# Designing a minibinder against a hemerythrin domain-containing protein

The target is a hemerythrin domain-containing protein from Actinomycetes.

Target sequence: MTTATEQDVIDLLLAQHNQIKTMFAEVAAARGERRRELFNDLVRLLAVHEAAEEQVVHPAARSKAGDEVVEARLHEEDEAKHALSDLYDLGVDHPEFDTRLAALEKAVVDHATHEEQEEFLRLRQETSPERLHRMAGAVRAAEAITC

Starting binder: MSEKEKKLKRFKELASDIRDKIRENTKKYIDSEDNDDEILKLLKKLFREYYKYLEDFIFKSKR

Computed backbone of the complex, before any changes:
Amino acid sequence: MTTATEQDVIDLLLAQHNQIKTMFAEVAAARGERRRELFNDLVRLLAVHEAAEEQVVHPAARSKAGDEVVEARLHEEDEAKHALSDLYDLGVDHPEFDTRLAALEKAVVDHATHEEQEEFLRLRQETSPERLHRMAGAVRAAEAITC
Amino acid sequence: MSEKEKKLKRFKELASDIRDKIRENTKKYIDSEDNDDEILKLLKKLFREYYKYLEDFIFKSKR
Repeated sequence: MTTATEQDVIDLLLAQHNQIKTMFAEVAAARGERRRELFNDLVRLLAVHEAAEEQVVHPAARSKAGDEVVEARLHEEDEAKHALSDLYDLGVDHPEFDTRLAALEKAVVDHATHEEQEEFLRLRQETSPERLHRMAGAVRAAEAITC
Repeated sequence: MSEKEKKLKRFKELASDIRDKIRENTKKYIDSEDNDDEILKLLKKLFREYYKYLEDFIFKSKR
């Protein structure tokens, strides 16, 4: 009964950005079957996070941050989907996996920085606290993949 | 166009109806004065279906 935390959507997304960064480090440090398990967890976390951005965050941000800002983020999310599929096909034991993982990590961190500077600030400034709270509820629905 | 790009496009086409429903119901939820647990329940179901398509894109073998 501790789900009553009063985070707004920006707080939630920032925490997810930190979680994703931590998981990249965990995958990079692991090997073999453990690395494979952690990589699959990272893929699911990224997929969930990007789905929430695509369906909840970017639509709300478009009128505030502008079409060009949002379209750039959407393109980056498409590129991330390609990269995840490529890494999965490559396999965690492949000699190039570390290099390709590091490249994906850099792209994801840069993407997150752009969102934080260009979309999240505008959303927090121009969206009521009540709506930011409800947006967090929708993002949490995207995270509920265990069923 | 590469096989990878064709595969992403197919994922987007297959998932488009569910994506549209997610967006519609997200807007309804955010705009609603009434906290509606039924909309959140529907959103959770729709996101799970969306992820099935996305998991197929990422984890299934290329064809």

All structures here are computed, so every effect on binding is a prediction rather than a measurement.

## Helix 2 and the ends of helix 1

Round 1 makes the binder replacements N35S, L43F and F47L. The variant is predicted to lose much of its affinity. In the baseline, the starting design, F47 rests against target A51, Q55 and A142, while N35 and L43 only graze the target. The variant finds no reliable pose, so the cause is uncertain and the baseline stands.

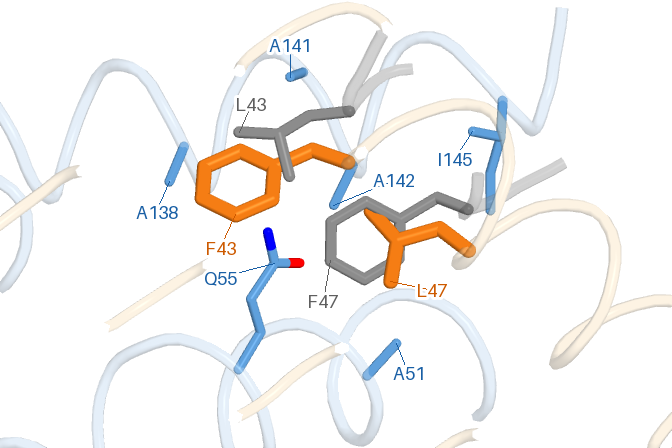
F47L and L43F near target A51, Q55, A138 and A142, with old side chains gray, new ones orange and target residues blue. In every panel, a dashed line is a polar contact in that particular model; the text goes by what most predictions agree on, which may be fewer bonds.

Round 2 tries I30L, L43I and E55M. Seemingly, the variant's predicted affinity is higher than the baseline's. L30 keeps contact with target M135, adds R134 and forms a backbone hydrogen bond with R131. M55 trades a salt bridge to target R44 for packing against it, and I43 stays peripheral. No replacement can be credited alone, and all three enter the baseline.

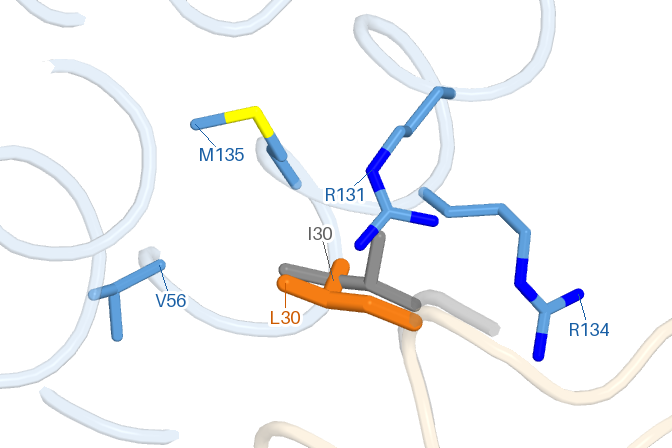
I30L beside target R131, R134 and M135.

Round 3 combines L8Y with the reversion L30I. The modelled interaction benefits. Leucine 8 lay against target D78 and H82; tyrosine also reaches K81 and hydrogen-bonds to D78, while binder K4 gains target S85 and D89. Since I30 now touches only M135, the likelier source of the gain is tyrosine, whose ring and hydroxyl suit a polar patch. Both replacements carry forward.

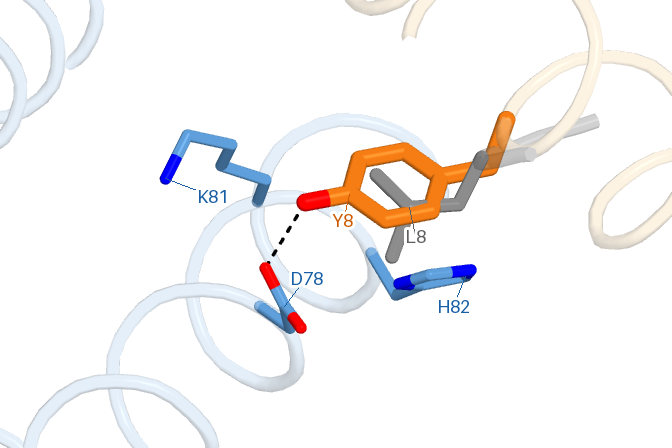
L8Y beside target D78, K81 and H82.

## The middle of helix 1 and the end of helix 2

Round 4 introduces R23I and T26A. The variant is expected to lose affinity sharply. Binder R23 hydrogen-bonded to target Q55 and the E54 backbone, and T26 met the Q55 backbone and V56. Neither new side chain can donate a hydrogen bond or holds a steady contact, and the binder adopts a different pose. The baseline stays.

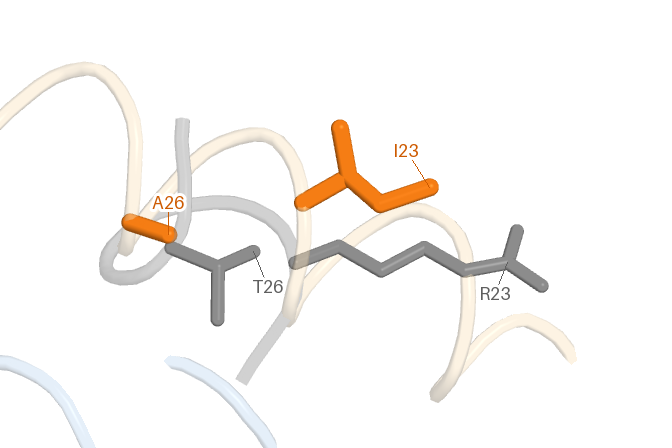
R23I and T26A, with the old binder laid onto the new pose and no target residue close enough to draw.

Round 5 tests I43F, M55E and F59D. Predicted affinity appears far lower than the baseline's, and the variant is dropped. No dependable pose emerges. Binder F59 had covered target V43, R44 and Y88, a largely nonpolar site ill suited to aspartate. Phenylalanine at binder position 43, present in both variants lacking a pose so far, is also suspect.

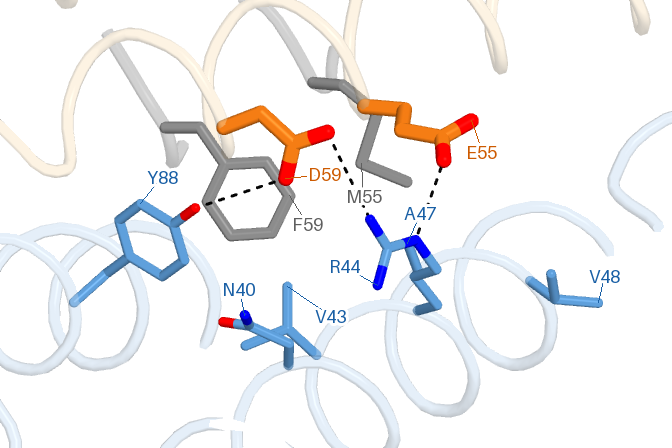
F59D and M55E near target V43, R44 and Y88.

Round 6 makes K12V, K44S and F59L. The computed interaction is essentially unaffected. V12 gives up the salt bridge to target D78, S44 hydrogen-bonds to the backbone of target A141 instead of packing there, and L59 retains only Y88. That salt bridge and the ring at 59 seem dispensable, but the baseline is kept.

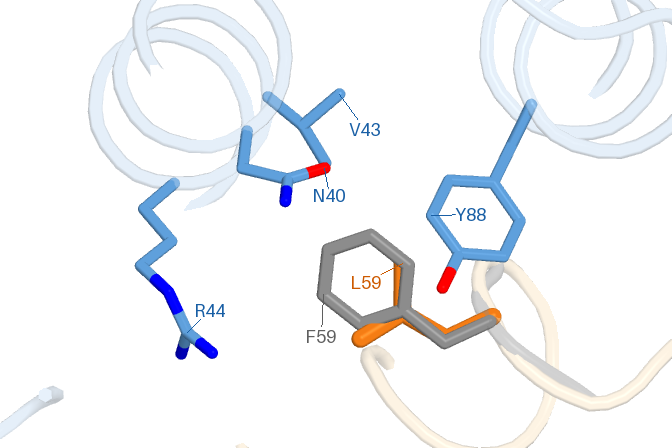
F59L near target V43, R44 and Y88.

Round 7 brings Y8S, M55Q and F57T. The variant suffers a large predicted loss of affinity and is set aside. S8 and Q55 of the binder make no steady contact, and T57 keeps target K81 but releases H82 and S85. The pose shifts. Shrinking both rings that cover target K81 and H82 plausibly undermines this end of the interface.

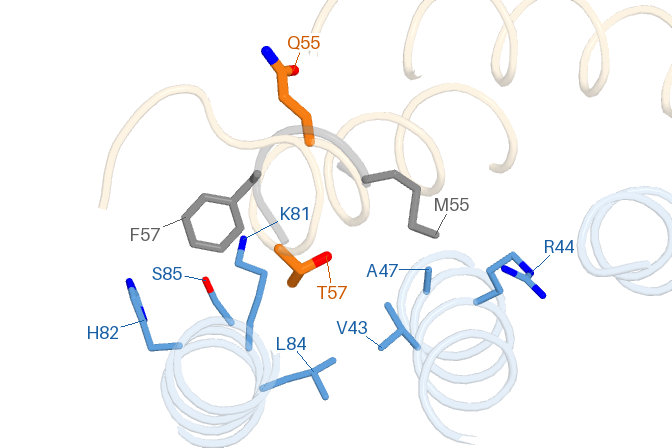
F57T and M55Q near target R44, K81, H82 and S85.

Round 8 tries Y8I, F47M and F59I. Seemingly, predicted affinity matches that of the baseline, which remains. I8 still covers target D78, K81 and H82, M47 preserves the contacts of F47, and I59 holds target Y88. Coverage at position 8 may therefore matter more than the lost hydrogen bond.

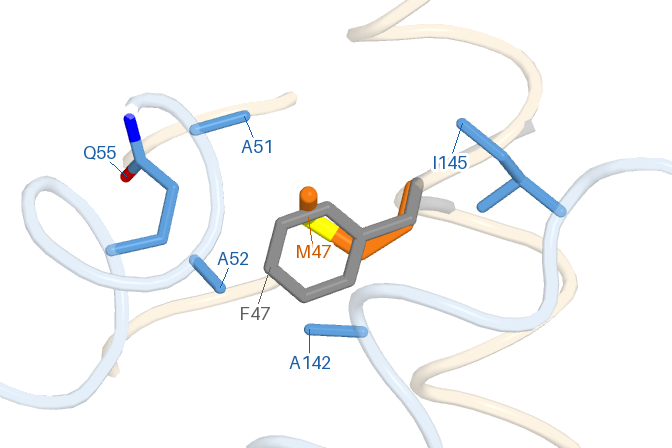
F47M near target A51, Q55 and A142.

## Aromatic positions on both helices

Round 9 pairs E5M with Y50W. The modelled interaction suffers, so neither is kept. M5 loses a faint contact with target H82. Whereas Y50 packed against target A51, W50 only brushes A51, E54 and Q55, and binder Y51 loses its hold on target A51 and A142. The larger ring may fit poorly here.

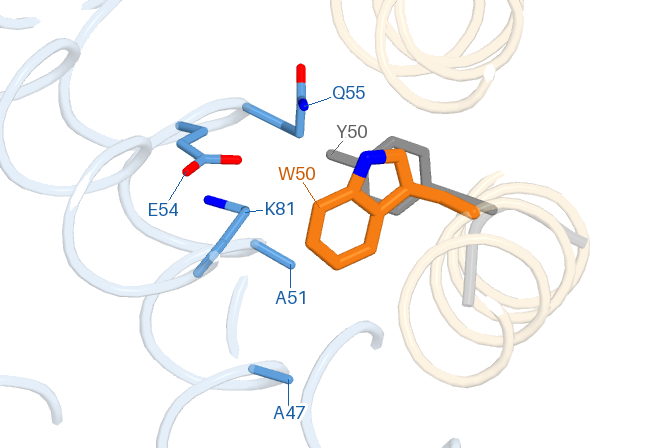
Y50W near target A51, E54 and Q55.

Round 10 introduces Y29D and I30E. The variant is predicted to lose affinity. D29 abandons the tyrosine's packing and backbone hydrogen bond with target R134, while E30 exchanges packing on M135 for backbone hydrogen bonds with R131 and R134. The pose shifts, suggesting that acids cannot substitute for nonpolar bulk even beside arginines. The baseline stands.

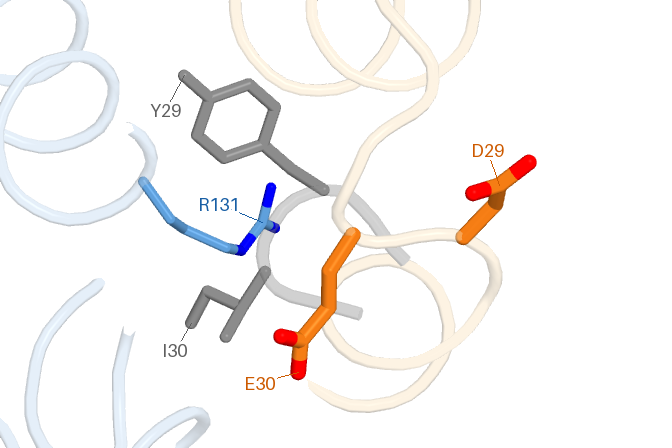
I30E and Y29D near target R131, with the old binder laid onto the new pose.

Round 11 tests Y51I, F57N and F59E. Computed affinity seems lower than the baseline's, and the variant is discarded. I51 keeps target V48 and I145 but loses A51 and the hydrogen bond to A142. N57 merely skims target S85, and E59 retains only Y88. With all three rings gone together, the loss cannot be assigned to one.

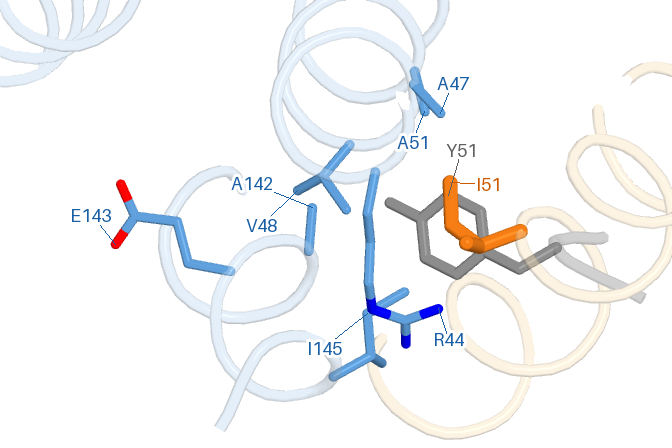
Y51I near target V48, A51, A142 and I145.

Round 12 makes Y8W and E33L. The predicted interaction suffers badly, leaving the baseline in place. No credible pose is found. Binder E33 had no steady contact, so tryptophan may be too bulky for the site at target D78, K81 and H82, although an effect on the binder's loop remains possible.

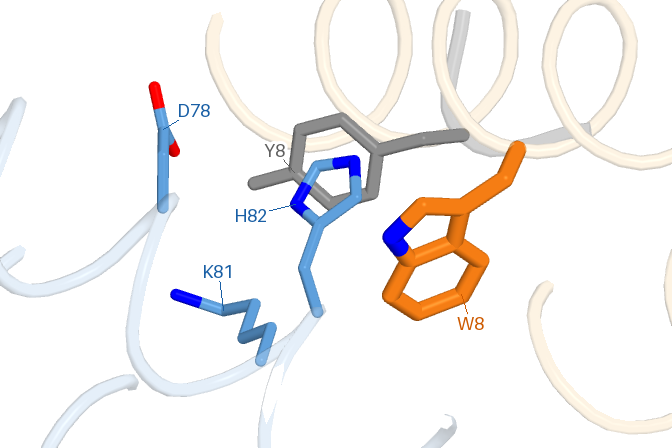
Y8W near target D78, K81 and H82, with the variant laid onto the earlier pose.

Round 13 combines T26A, I58L and F59M. The variant is expected to keep about the same affinity, and the baseline stays. A26 only grazes target Q55 and V56. L58 keeps target V43 and swaps L84 for K81, while M59 lies against N40, V43 and Y88. Because T26A is tolerated here, R23I probably drove the loss in round 4.

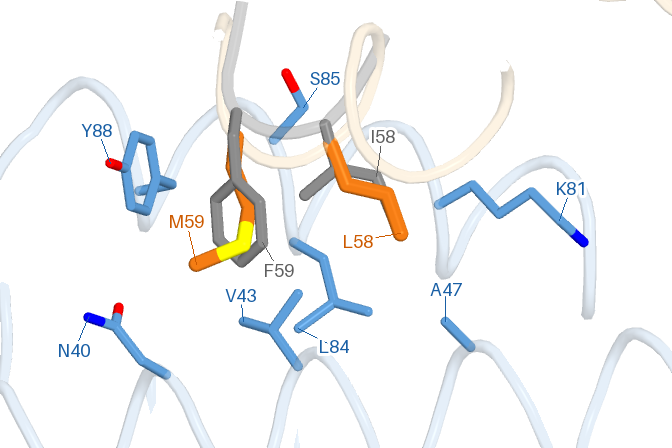
I58L and F59M near target N40, V43, K81, L84 and Y88.

Round 14 tries Y29Q and K44F. Predicted affinity appears far below the baseline's, so neither is adopted. Binder Y29 had rested on target R134 and K44 on A141, but the variant cannot be placed with confidence. A second loss without Y29 hints that its ring matters, though the bulky F44 could also be responsible.

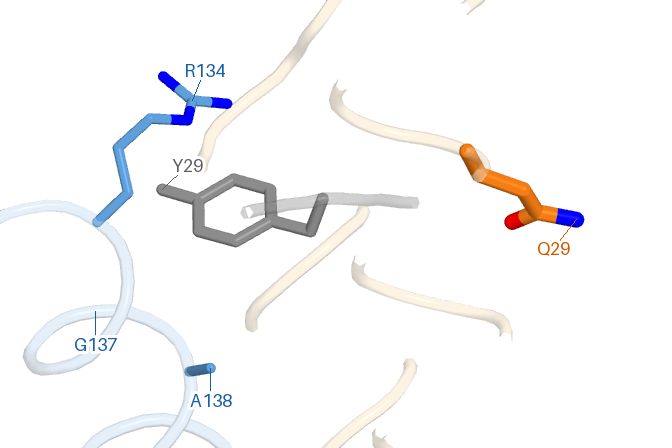
Y29Q near target R134, G137 and A138, with the variant laid onto the earlier pose.

## The center of helix 2

Round 15 introduces F47T, L54V and F57N. The modelled interaction suffers greatly, and the variant, which has no reliable pose, is rejected. The original residues spanned target A47, A51, Q55, K81, H82, S85 and A142. Each replacement is smaller, so too little packing surface probably remains.

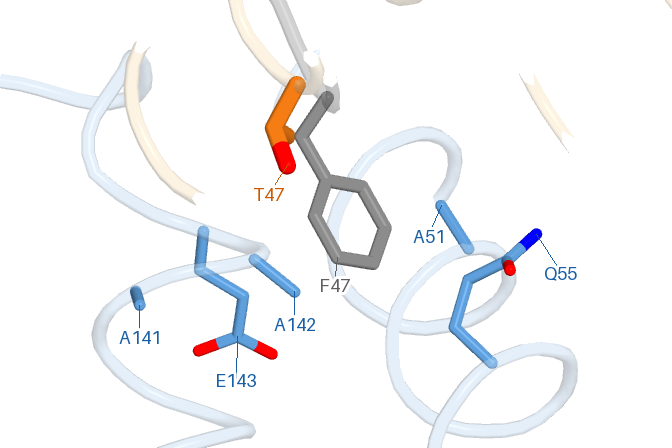
F47T near target A51, Q55 and A142.

Round 16 makes D34N and L54I. The variant roughly keeps its predicted affinity and does not displace the baseline. N34 loses a backbone hydrogen bond with target R134, and I54 holds K81 while releasing A47. Neither lost contact appears essential.

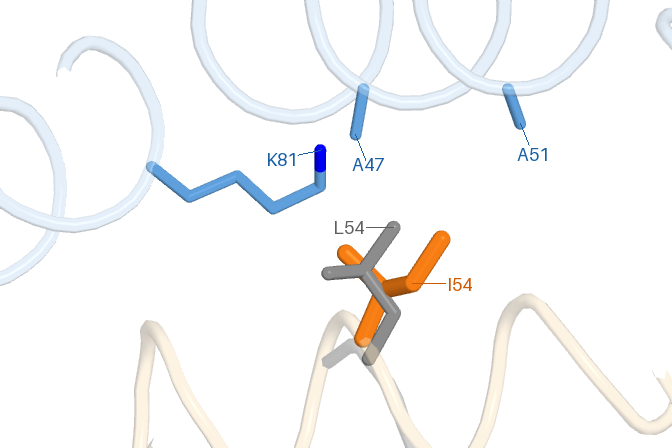
L54I near target A47, A51 and K81.

Round 17 pairs F47I with L54I. Seemingly, computed affinity is much lower than that of the baseline, which is retained. I54 touches target A47, A51 and K81, but I47 keeps only A142, losing A51 and Q55. The pose shifts, and binder R23 also leaves target Q55. Since L54I was tolerated in round 16, F47I is the probable cause: a short, branched side chain may lack the necessary reach.

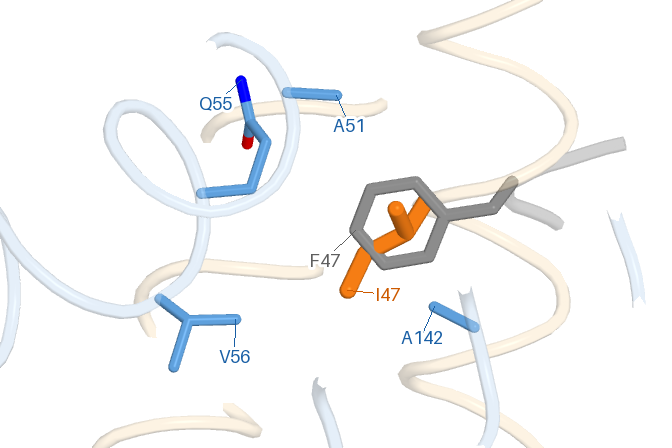
F47I near target A51, Q55 and A142.

Round 18 tests K7R, R19A and Y51D. The predicted interaction benefits, and all three enter the baseline. R7 newly grazes target S85, and A19, like the arginine before it, only brushes Q55. D51 retains just I145 among the tyrosine's target partners, while binder F47 gains target A52 and K44 moves from A141 to A144 and I145. These contacts do not clearly explain the gain, but they suggest that Y51 is dispensable.

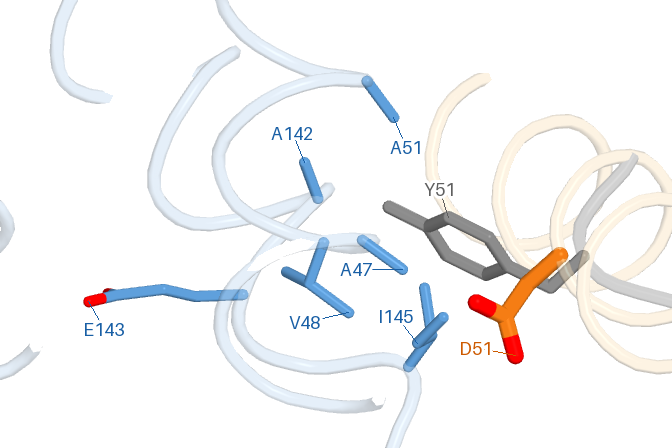
Y51D near target V48, A51, A142 and I145.

## What the target wants

The round 18 design is the best overall, predicted to bind far better than the start through a confidently modelled interface. It carries K7R, L8Y, R19A, L43I, Y51D and E55M.

Final binder: MSEKEKRYKRFKELASDIADKIRENTKKYIDSEDNDDEILKLIKKLFREYDKYLMDFIFKSKR

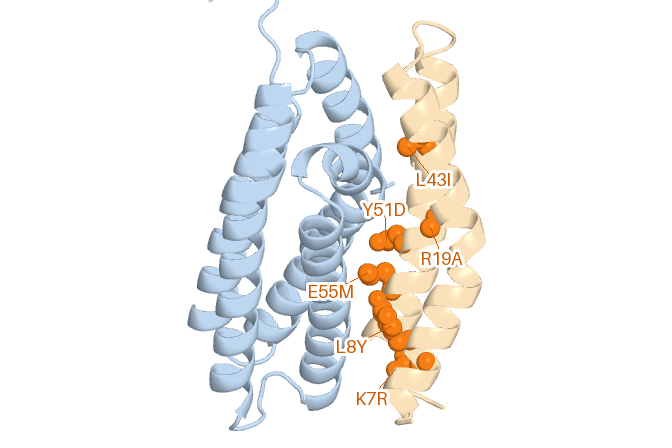
The final complex, with the target pale blue, the binder pale orange and side chains that differ from the start as orange spheres.

Most of these inferences rest on grouped replacements. At the center, the predictions favor a long nonpolar side chain, phenylalanine or methionine, at binder position 47, reaching target A51, Q55 and A142. They also favor R23 hydrogen-bonding to target Q55, and tyrosine over tryptophan at binder position 50.

Around target D78, K81 and H82, the models prefer tyrosine or isoleucine at binder position 8, with F57 alongside. Near target R134 and M135, they favor Y29 and an aliphatic residue at binder position 30. Binder positions 54 and 58 accept leucine or isoleucine, and position 59 accepts several hydrophobic residues against target Y88.

The predictions argue against leucine, isoleucine or threonine at binder position 47, serine or tryptophan at 8, and phenylalanine at 43. Small polar residues at 57 and acids at 29, 30 or 59 appear only in variants expected to bind more weakly.